# Redesigning a minibinder against a bacterial GTP pyrophosphokinase

The target was a bacterial GTP pyrophosphokinase: MATIERALEIAVQAHKGFKDKSGQPYILHPLRIMHKMRSDDARIVAILHDVVEDSVPPHRWGFEELRAEGFAEHILEALDRVTRRETETYEEFVERSAGSALSMEVKLGDLEDNMDLRRNRAVTERDVERMKRYLKAWHRLTSGKAPEAEA

The starting binder was: SSSSDEEQDAKEARALALIREMNEIIKRKGSRLSKKVREEIEVVKRLLRIALKNFDYDAVINLLTPFIKYISQ

Predicted complex (target, then binder):
């Protein structure tokens, strides 16, 4: 029932009118991440990854609303793992995002998109502080992928 | 150890403590919160998530300091 097309409709609705820091339509961010994903499940999670964070009444998209749309529990679990909680440190959030293969792939794509400074008109000191946090998280997550190399 | 990293960690801790305080007030008041205040809380929560996503702990602190007083009445 819930498809990539439905996820796109929801994300477009949820992000309509929002701009990124460079003044571009916010919807382009999840679309770029979606194109980097390797499965339809990962594409759906990437499309929706900011929907819970960015929705407000009257068009609130919480996990219960997404469940009612027919998104599978493993998708909702991954989406939860990439939705920062208000009471977590960023380090705690990064650790939780690594808890499934699906959530980790999406989180890595999100970090890479956030670190792409080519879209910035200028680089501020706050941008530098954000890059330090993103890069640390990216190395932590990619280091976790390396242990499977031994057989 | 960088003093900038320590300052940022301290701001994060302060911001999260304020968020916890807000959440405790919301839980304690429950149904005594008006519909208007509940709607304002939802807007504030969205702003907090945006601020956290951008590591903007000053924004969290500046937003929540007066808002906690407002909902505590």
């Amino acid at each position: 029932m819930a498809t990539i097309e439905r996820a796109l409709e929801i994300a477009v609705q949820a992000h309509k009118g929002f701009k990124d820091k460079s003044g571009q339509p916010y919807i382009l961010h999840p679309l770029r991440i979606m194109h980097k994903m390797r499965s339809d499940d990962a594409r759906i999670v990437a499309i929706l990854h900011d929907v819970v964070e960015d929705s407000v009444p009257p068009h609130r998209w919480g996990f219960e609303e997404l469940r009612a749309e027919g998104f599978a529990e493993h998708i909702l679990e991954a989406l939860d793992r990439v939705t920062r909680r208000e009471t977590e440190t960023y380090e705690e959030f990064v650790e939780r995002s690594a808890g499934s293969a699906l959530s980790m792939e999406v989180k890595l794509g999100d970090l890479e998109d956030n670190m792409d400074l080519r879209r910035n008109r200028a680089v501020t000191e706050r941008d530098v502080e954000r890059m330090k946090r993103y890069l640390k998280a990216w190395h932590r997550l990619t280091s976790g992928k390396a242990p499977e190399a031994e057989a | 150890s960088s003093s900038s990293d320590e300052e940022q960690d301290a701001k994060e801790a302060r911001a999260l403590a304020l968020i916890r305080e807000m959440n405790e007030i919301i839980k304690r008041k429950g149904s005594r919160l008006s519909k208007k205040v509940r709607e304002e809380i939802e807007v504030v929560k969205r702003l907090l998530r945006i601020a956290l996503k951008n590591f903007d702990y000053d924004a969290v602190i500046n937003l929540l300091t007066p808002f906690i007083k407002y909902i505590s009445q």

All structures and outcomes here were computed, with each effect judged by comparing predicted complexes, and nothing was measured.

## 1. E7I/R46F

We began with E7I/R46F, which ranked worse than the starting design. Binder position 7 made no steady contact either way. On helix 2, Arg46 had lain against target Phe18 and hydrogen-bonded to the backbone of target Asp54. Phenylalanine cannot make that bond, and it settled on target Asp54, Ser55 and Val56, while binder Glu42 slipped off target Pro57. With two swaps, we could not assign the blame.

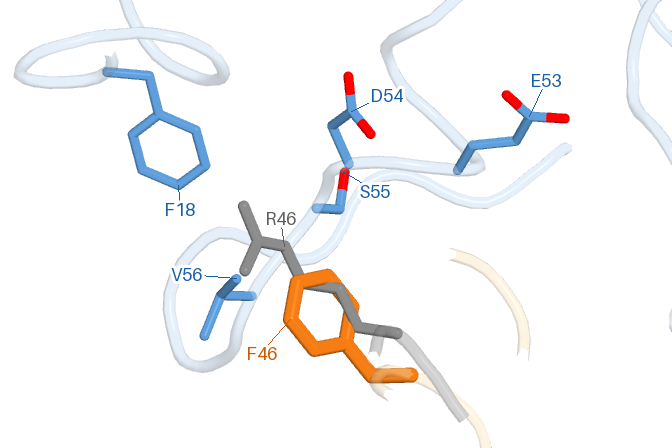
R46F beside target Phe18, Asp54, Ser55 and Val56, with the old side chain gray, the new one orange and target residues blue. These views use one predicted model apiece and draw its polar contacts as dashes; the text goes by what most predictions agree on, which may be fewer bonds.

## 2. Y57R

Y57R was predicted to be strongly deleterious. The binder's Tyr57, on helix 3, had only grazed target Arg84 and Arg133, yet the mutant had no reliable pose. A positive charge beside two arginines may have been repelled.

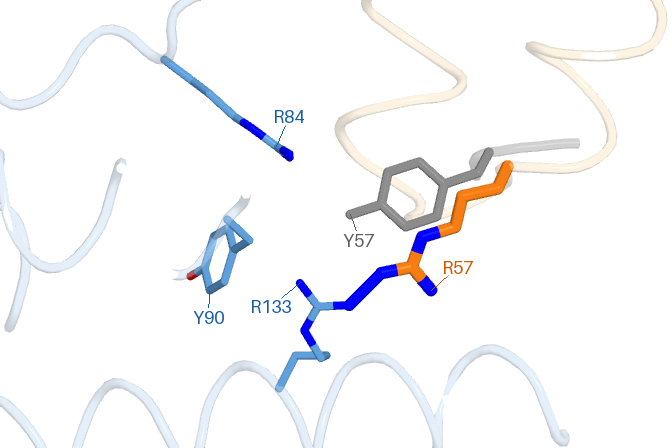
Y57R with target Arg84, Tyr90 and Arg133.

## 3. E12P/I50V/D56A

E12P/I50V/D56A ranked far worse and could not be placed with confidence. Binder Ile50 had made no steady contact, but Asp56, in the loop after helix 2, had paired with target Arg126. Glu12, on helix 1, had formed a salt bridge with target Arg84, rested on Thr89 and hydrogen-bonded to the Tyr90 backbone. Losing both acids could explain the result, as could a proline disrupting the helix.

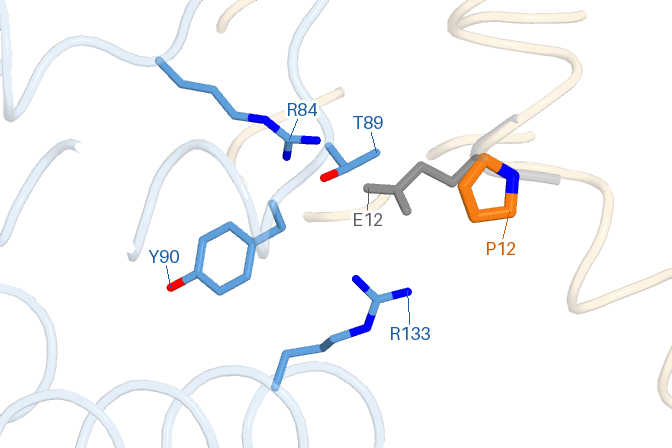
E12P, overlaid on the incumbent's pose, with target Arg84, Thr89 and Tyr90.

## 4. L52P

L52P was expected to hurt badly. The binder's Leu52 had just brushed target Arg84, so there was little contact to lose, but the predicted pose became uncertain. Proline lacks a backbone amide hydrogen and probably distorted the end of helix 2.

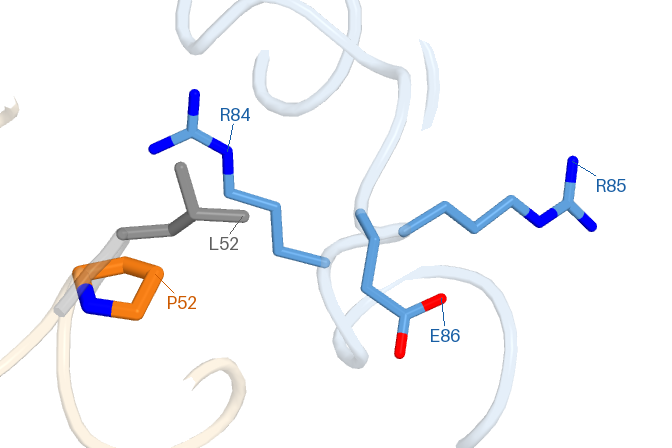
L52P, overlaid on the incumbent's pose, with target Arg84, Arg85 and Glu86.

## 5. R46E/N54S/F55L

The mutant R46E/N54S/F55L was predicted to bind far more weakly, with no dependable pose. The first swap put an acid near target Asp54, and the second shortened a side chain that had touched target Arg130. The third removed a loop aromatic nestled among target Tyr90, Arg130, Arg133 and Tyr134. Charge repulsion and lost packing were both plausible causes.

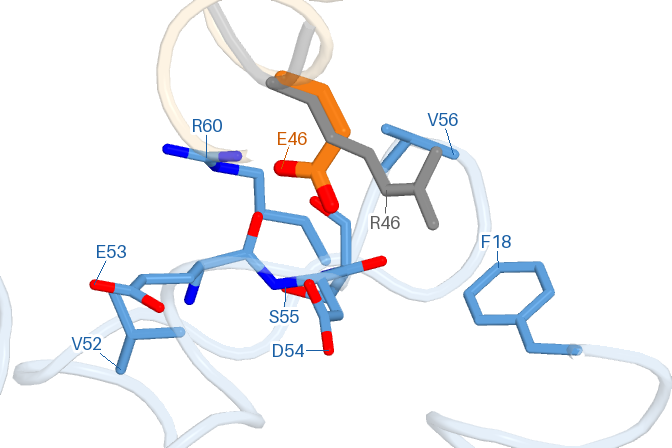
R46E, overlaid on the incumbent's pose, with target Phe18, Glu53 and Asp54.

## 6. N54Y

N54Y was predicted to be neutral. At the end of helix 2, the binder's asparagine had leaned on target Arg130, which tyrosine hardly reached. Binder Arg46 and Asp56 also lost their packing on target Phe18 and Arg126, respectively. Apparently these contacts were not decisive, and we kept the starting design.

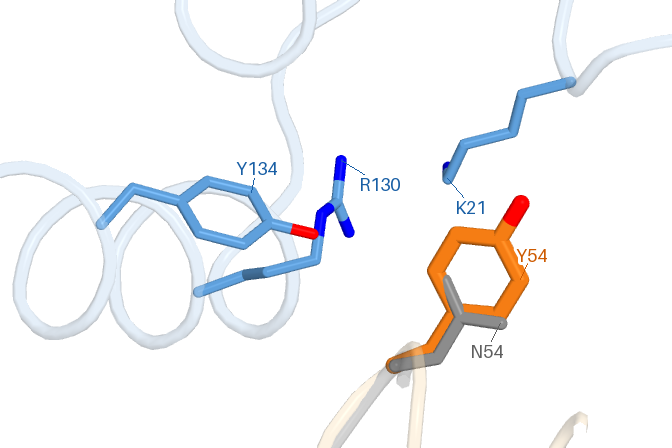
N54Y with target Lys21, Arg130 and Tyr134.

## 7. R49V

R49V was predicted to impair binding severely, and no convincing pose remained. The binder's Arg49, on helix 2, had lain against target Glu53, although uncomfortably near the like charge of target Arg60. Valine is short, uncharged and a poor helix former, so lost reach toward the acid or a weakened helix may have outweighed any relief from repulsion.

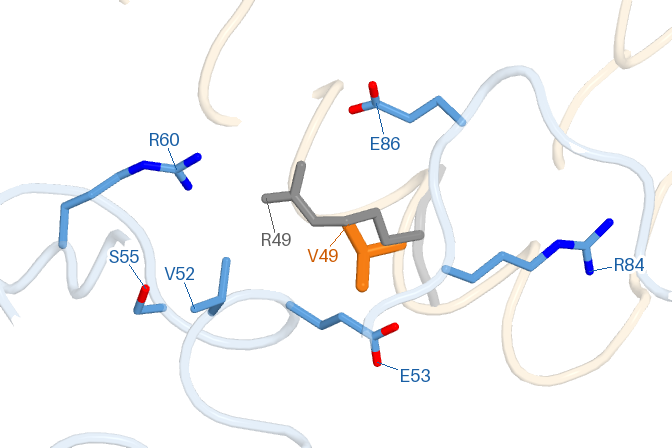
R49V, overlaid on the incumbent's pose, with target Glu53, Arg60 and Glu86.

## 8. E12D/R46K/N54W

E12D/R46K/N54W ranked far below the incumbent and gave no trustworthy pose, despite preserving every charge. Aspartate might have been too short to reach target Arg84, lysine might have missed the target Asp54 backbone, or tryptophan might have crowded target Arg130. This mutant could not separate those possibilities.

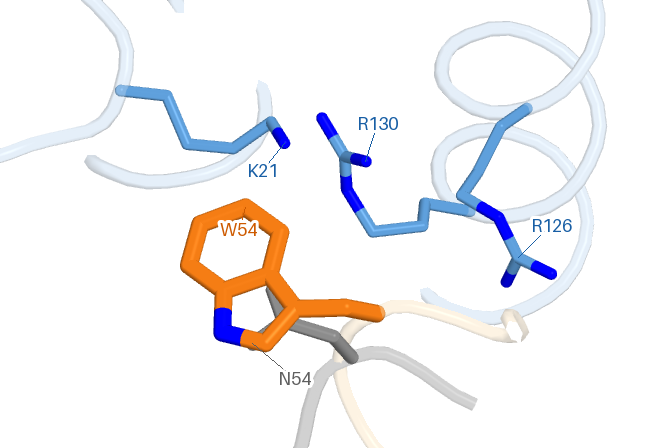
N54W, overlaid on the incumbent's pose, with target Lys21, Arg126 and Arg130.

## 9. Q8V/R20M/F55W

For Q8V/R20M/F55W, the predicted effect was strongly deleterious, and the binder's placement was uncertain. On helix 1, Gln8 had only skimmed target Arg133, and Arg20 target Thr87. Binder Phe55 had been much more engaged, so tryptophan overfilling its site was a reasonable but unproven explanation.

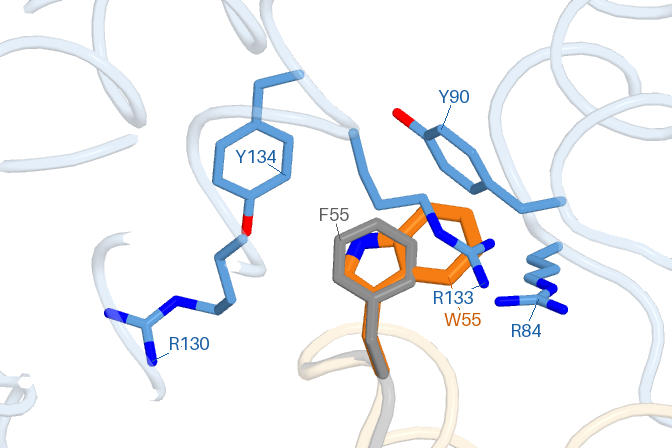
F55W, overlaid on the incumbent's pose, with target Tyr90, Arg130, Arg133 and Tyr134.

## 10. S2L/I50R

S2L/I50R was predicted to improve binding and became the incumbent. Binder position 2 stayed clear of the target. On helix 2, Arg50 formed a salt bridge with target Asp54 where isoleucine had made no steady contact, although binder Arg49 stopped packing on target Glu53. A cation suited this acidic patch and was the likelier contributor, but it was not tested alone.

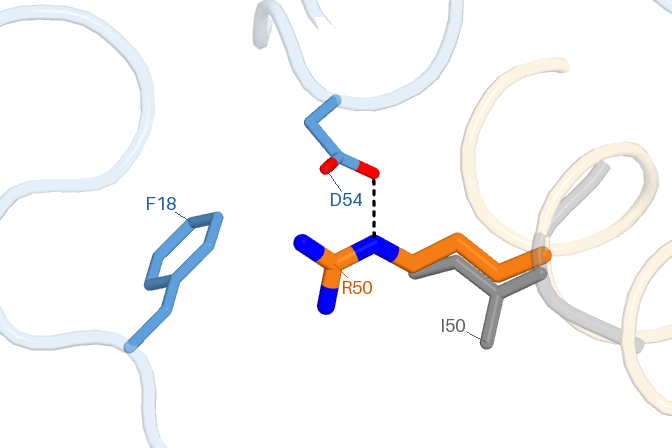
I50R with target Phe18 and Asp54.

## 11. E42D/R46Q

E42D/R46Q ranked level with the incumbent and was not kept. By now the binder's Glu42, on helix 2, had no steady partner, and aspartate found none. Binder Arg46 had been touching target Val56 and hydrogen-bonding to the Ser55 backbone, whereas glutamine rested on target Asp54. Meanwhile, binder Arg49 gained a salt bridge with target Glu86. Position 46 evidently did not need a positive charge here.

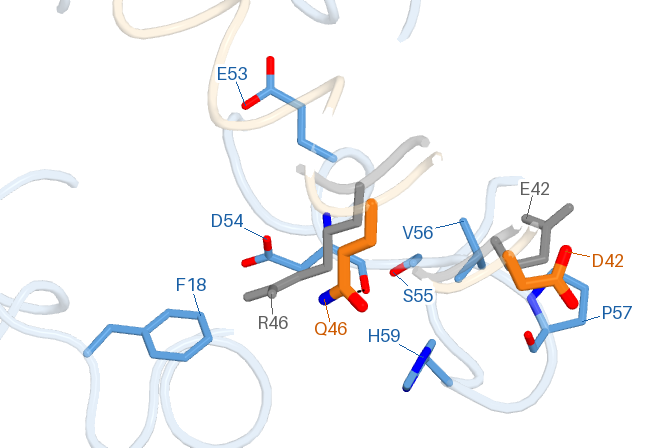
R46Q and E42D with target Asp54, Ser55, Val56 and Pro57.

## 12. I19T/K45R/R46F

I19T/K45R/R46F was predicted to bind more tightly, and we carried all three swaps forward. On helix 1, Thr19 kept isoleucine's contact with target Glu86. On helix 2, Arg45 formed a salt bridge with that acid, which the shorter lysine had scarcely reached. Phe46 gave up the hydrogen bond to target Ser55 and lay across Asp54 and Val56.

Binder Arg20, Leu48 and Arg49 also gained packing on target Thr87, Glu86 and Glu53, respectively. Since R46F had also appeared in our first mutant, its value seemed to depend on context, or the other swaps drove the outcomes.

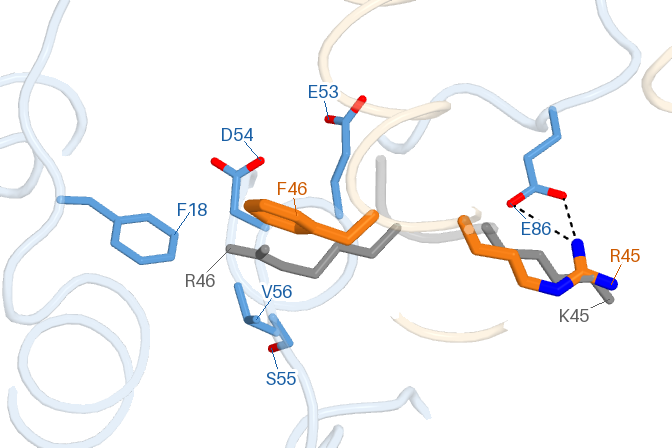
R46F and K45R with target Asp54, Val56 and Glu86.

## 13. R20W/K53A/Y57R

R20W/K53A/Y57R ranked far worse, without a credible pose. Binder Arg20 had touched target Thr87 and hydrogen-bonded to its backbone. Binder Lys53, on helix 2, had bridged target Asp50 and Asp54 while hydrogen-bonding to Tyr26, all beyond alanine's ability. Those losses looked costly, but Y57R alone had already been very damaging, so we could not weigh them.

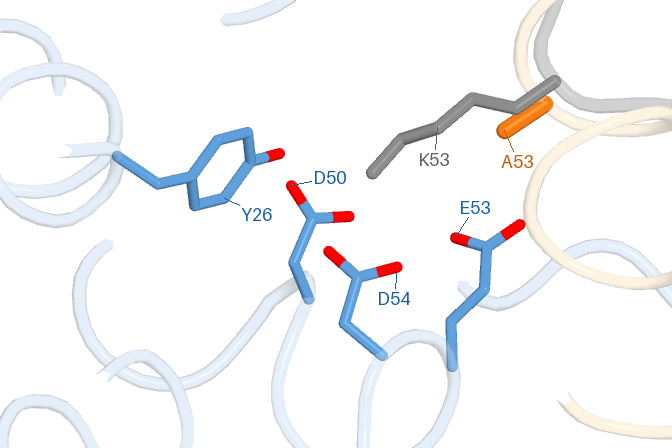
K53A, overlaid on the incumbent's pose, with target Tyr26, Asp50 and Asp54.

## 14. D9A/L52R/F55L

D9A/L52R/F55L was expected to hurt. Ala9, on helix 1, lost aspartate's salt bridge with target Arg133. Arg52 retained leucine's backbone hydrogen bond to target Arg84 and its contact with Glu86, but no longer packed on Arg84, perhaps because of their like charges. Leu55 touched the same four target residues as phenylalanine.

Elsewhere, binder Asn23, Lys53 and Asp58 gained polar contacts with target Glu86, Tyr134 and Arg126, respectively, while binder Leu48 and Arg49 lost their links to Glu86. No single cause stood out.

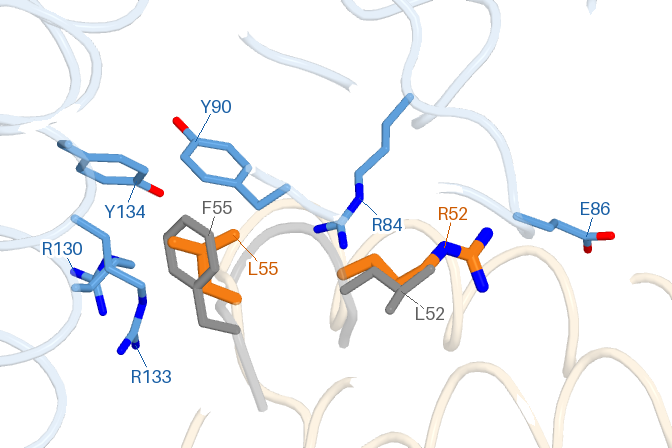
F55L and L52R with target Arg84, Glu86, Tyr90, Arg130, Arg133 and Tyr134.

## 15. L52M

L52M was predicted to make little difference, so the incumbent stayed. Methionine preserved the backbone hydrogen bond to target Arg84 but lost packing on Arg84 and Glu86. Binder Asn23 gained a hydrogen bond to target Glu86, while binder Leu48 and Arg49 let go of that acid and Arg20 lost its bond to target Thr87. An intact helical backbone may have mattered more than leucine's exact shape.

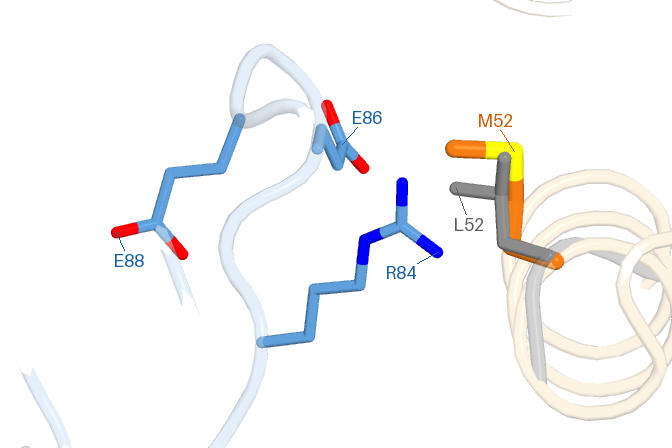
L52M with target Arg84, Glu86 and Glu88.

## 16. N23L

N23L was predicted to be beneficial and became the incumbent. On helix 1, both asparagine and leucine merely skirted target Glu86 and Thr87. Binder Arg49 gained packing on target Glu86, and binder Asp9 lost its salt bridge with target Arg133. These contacts did not clearly explain the gain, though leucine's preference for helices may have helped.

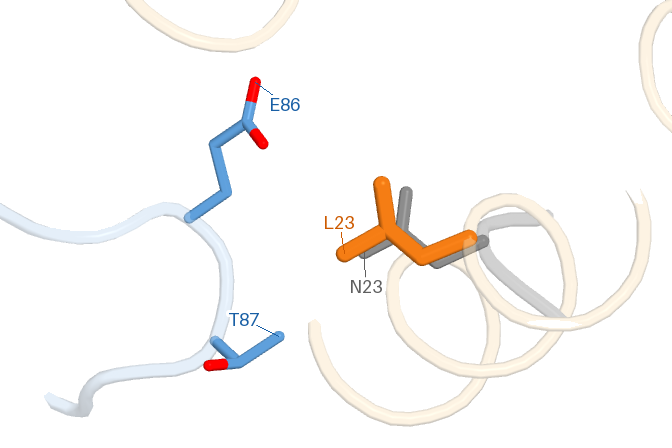
N23L with target Glu86 and Thr87.

## What the predictions favored

The best design carried S2L/I19T/N23L/K45R/R46F/I50R, ranked far better than the start and had a confidently predicted interface.

Its sequence was: SLSSDEEQDAKEARALALTREMLEIIKRKGSRLSKKVREEIEVVRFLLRRALKNFDYDAVINLLTPFIKYISQ

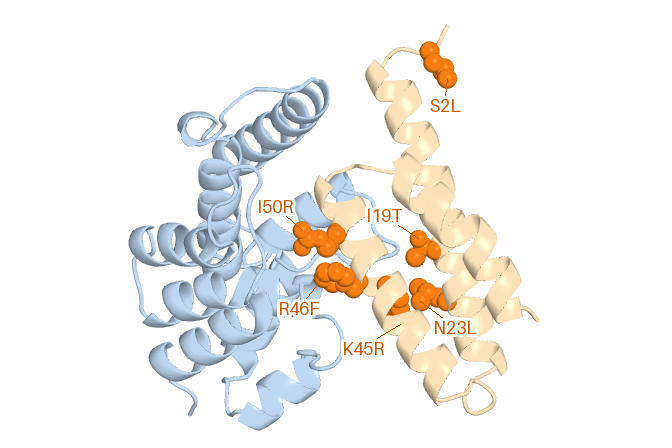
The final complex, with the target pale blue, the binder pale orange and side chains that differ from the start as orange spheres.

The predictions favored long cations on helix 2 facing the target's acids: Arg45 and Arg49 at target Glu86, and Lys53 at target Asp50 and Asp54. Arg50 arrived with a gain, though its salt bridge was absent from the final model. Binder acids met the target's arginines, with Glu12 at Arg84, Glu42 at Arg60 and Asp56 at Arg126.

Hydrophobic side chains supplied much of the packing. Binder Phe55 sat among target Tyr90, Arg130, Arg133 and Tyr134, and binder Phe46 covered target Phe18, Asp54 and Val56. Along the target loop from Arg84 to Thr89 lay binder Leu16, Thr19, Arg20, Leu48 and Leu52, with Leu23 at the edge.

The binder tolerated Gln46 alongside Asp42, and Met52 or Tyr54 alone. The clearest things to avoid were proline at 52, valine at 49 and arginine at 57. Changes at 12, 53 and 55 also fared poorly, but only in combination with other swaps, so keeping Glu12, Lys53 and Phe55 was the cautious reading of these predictions.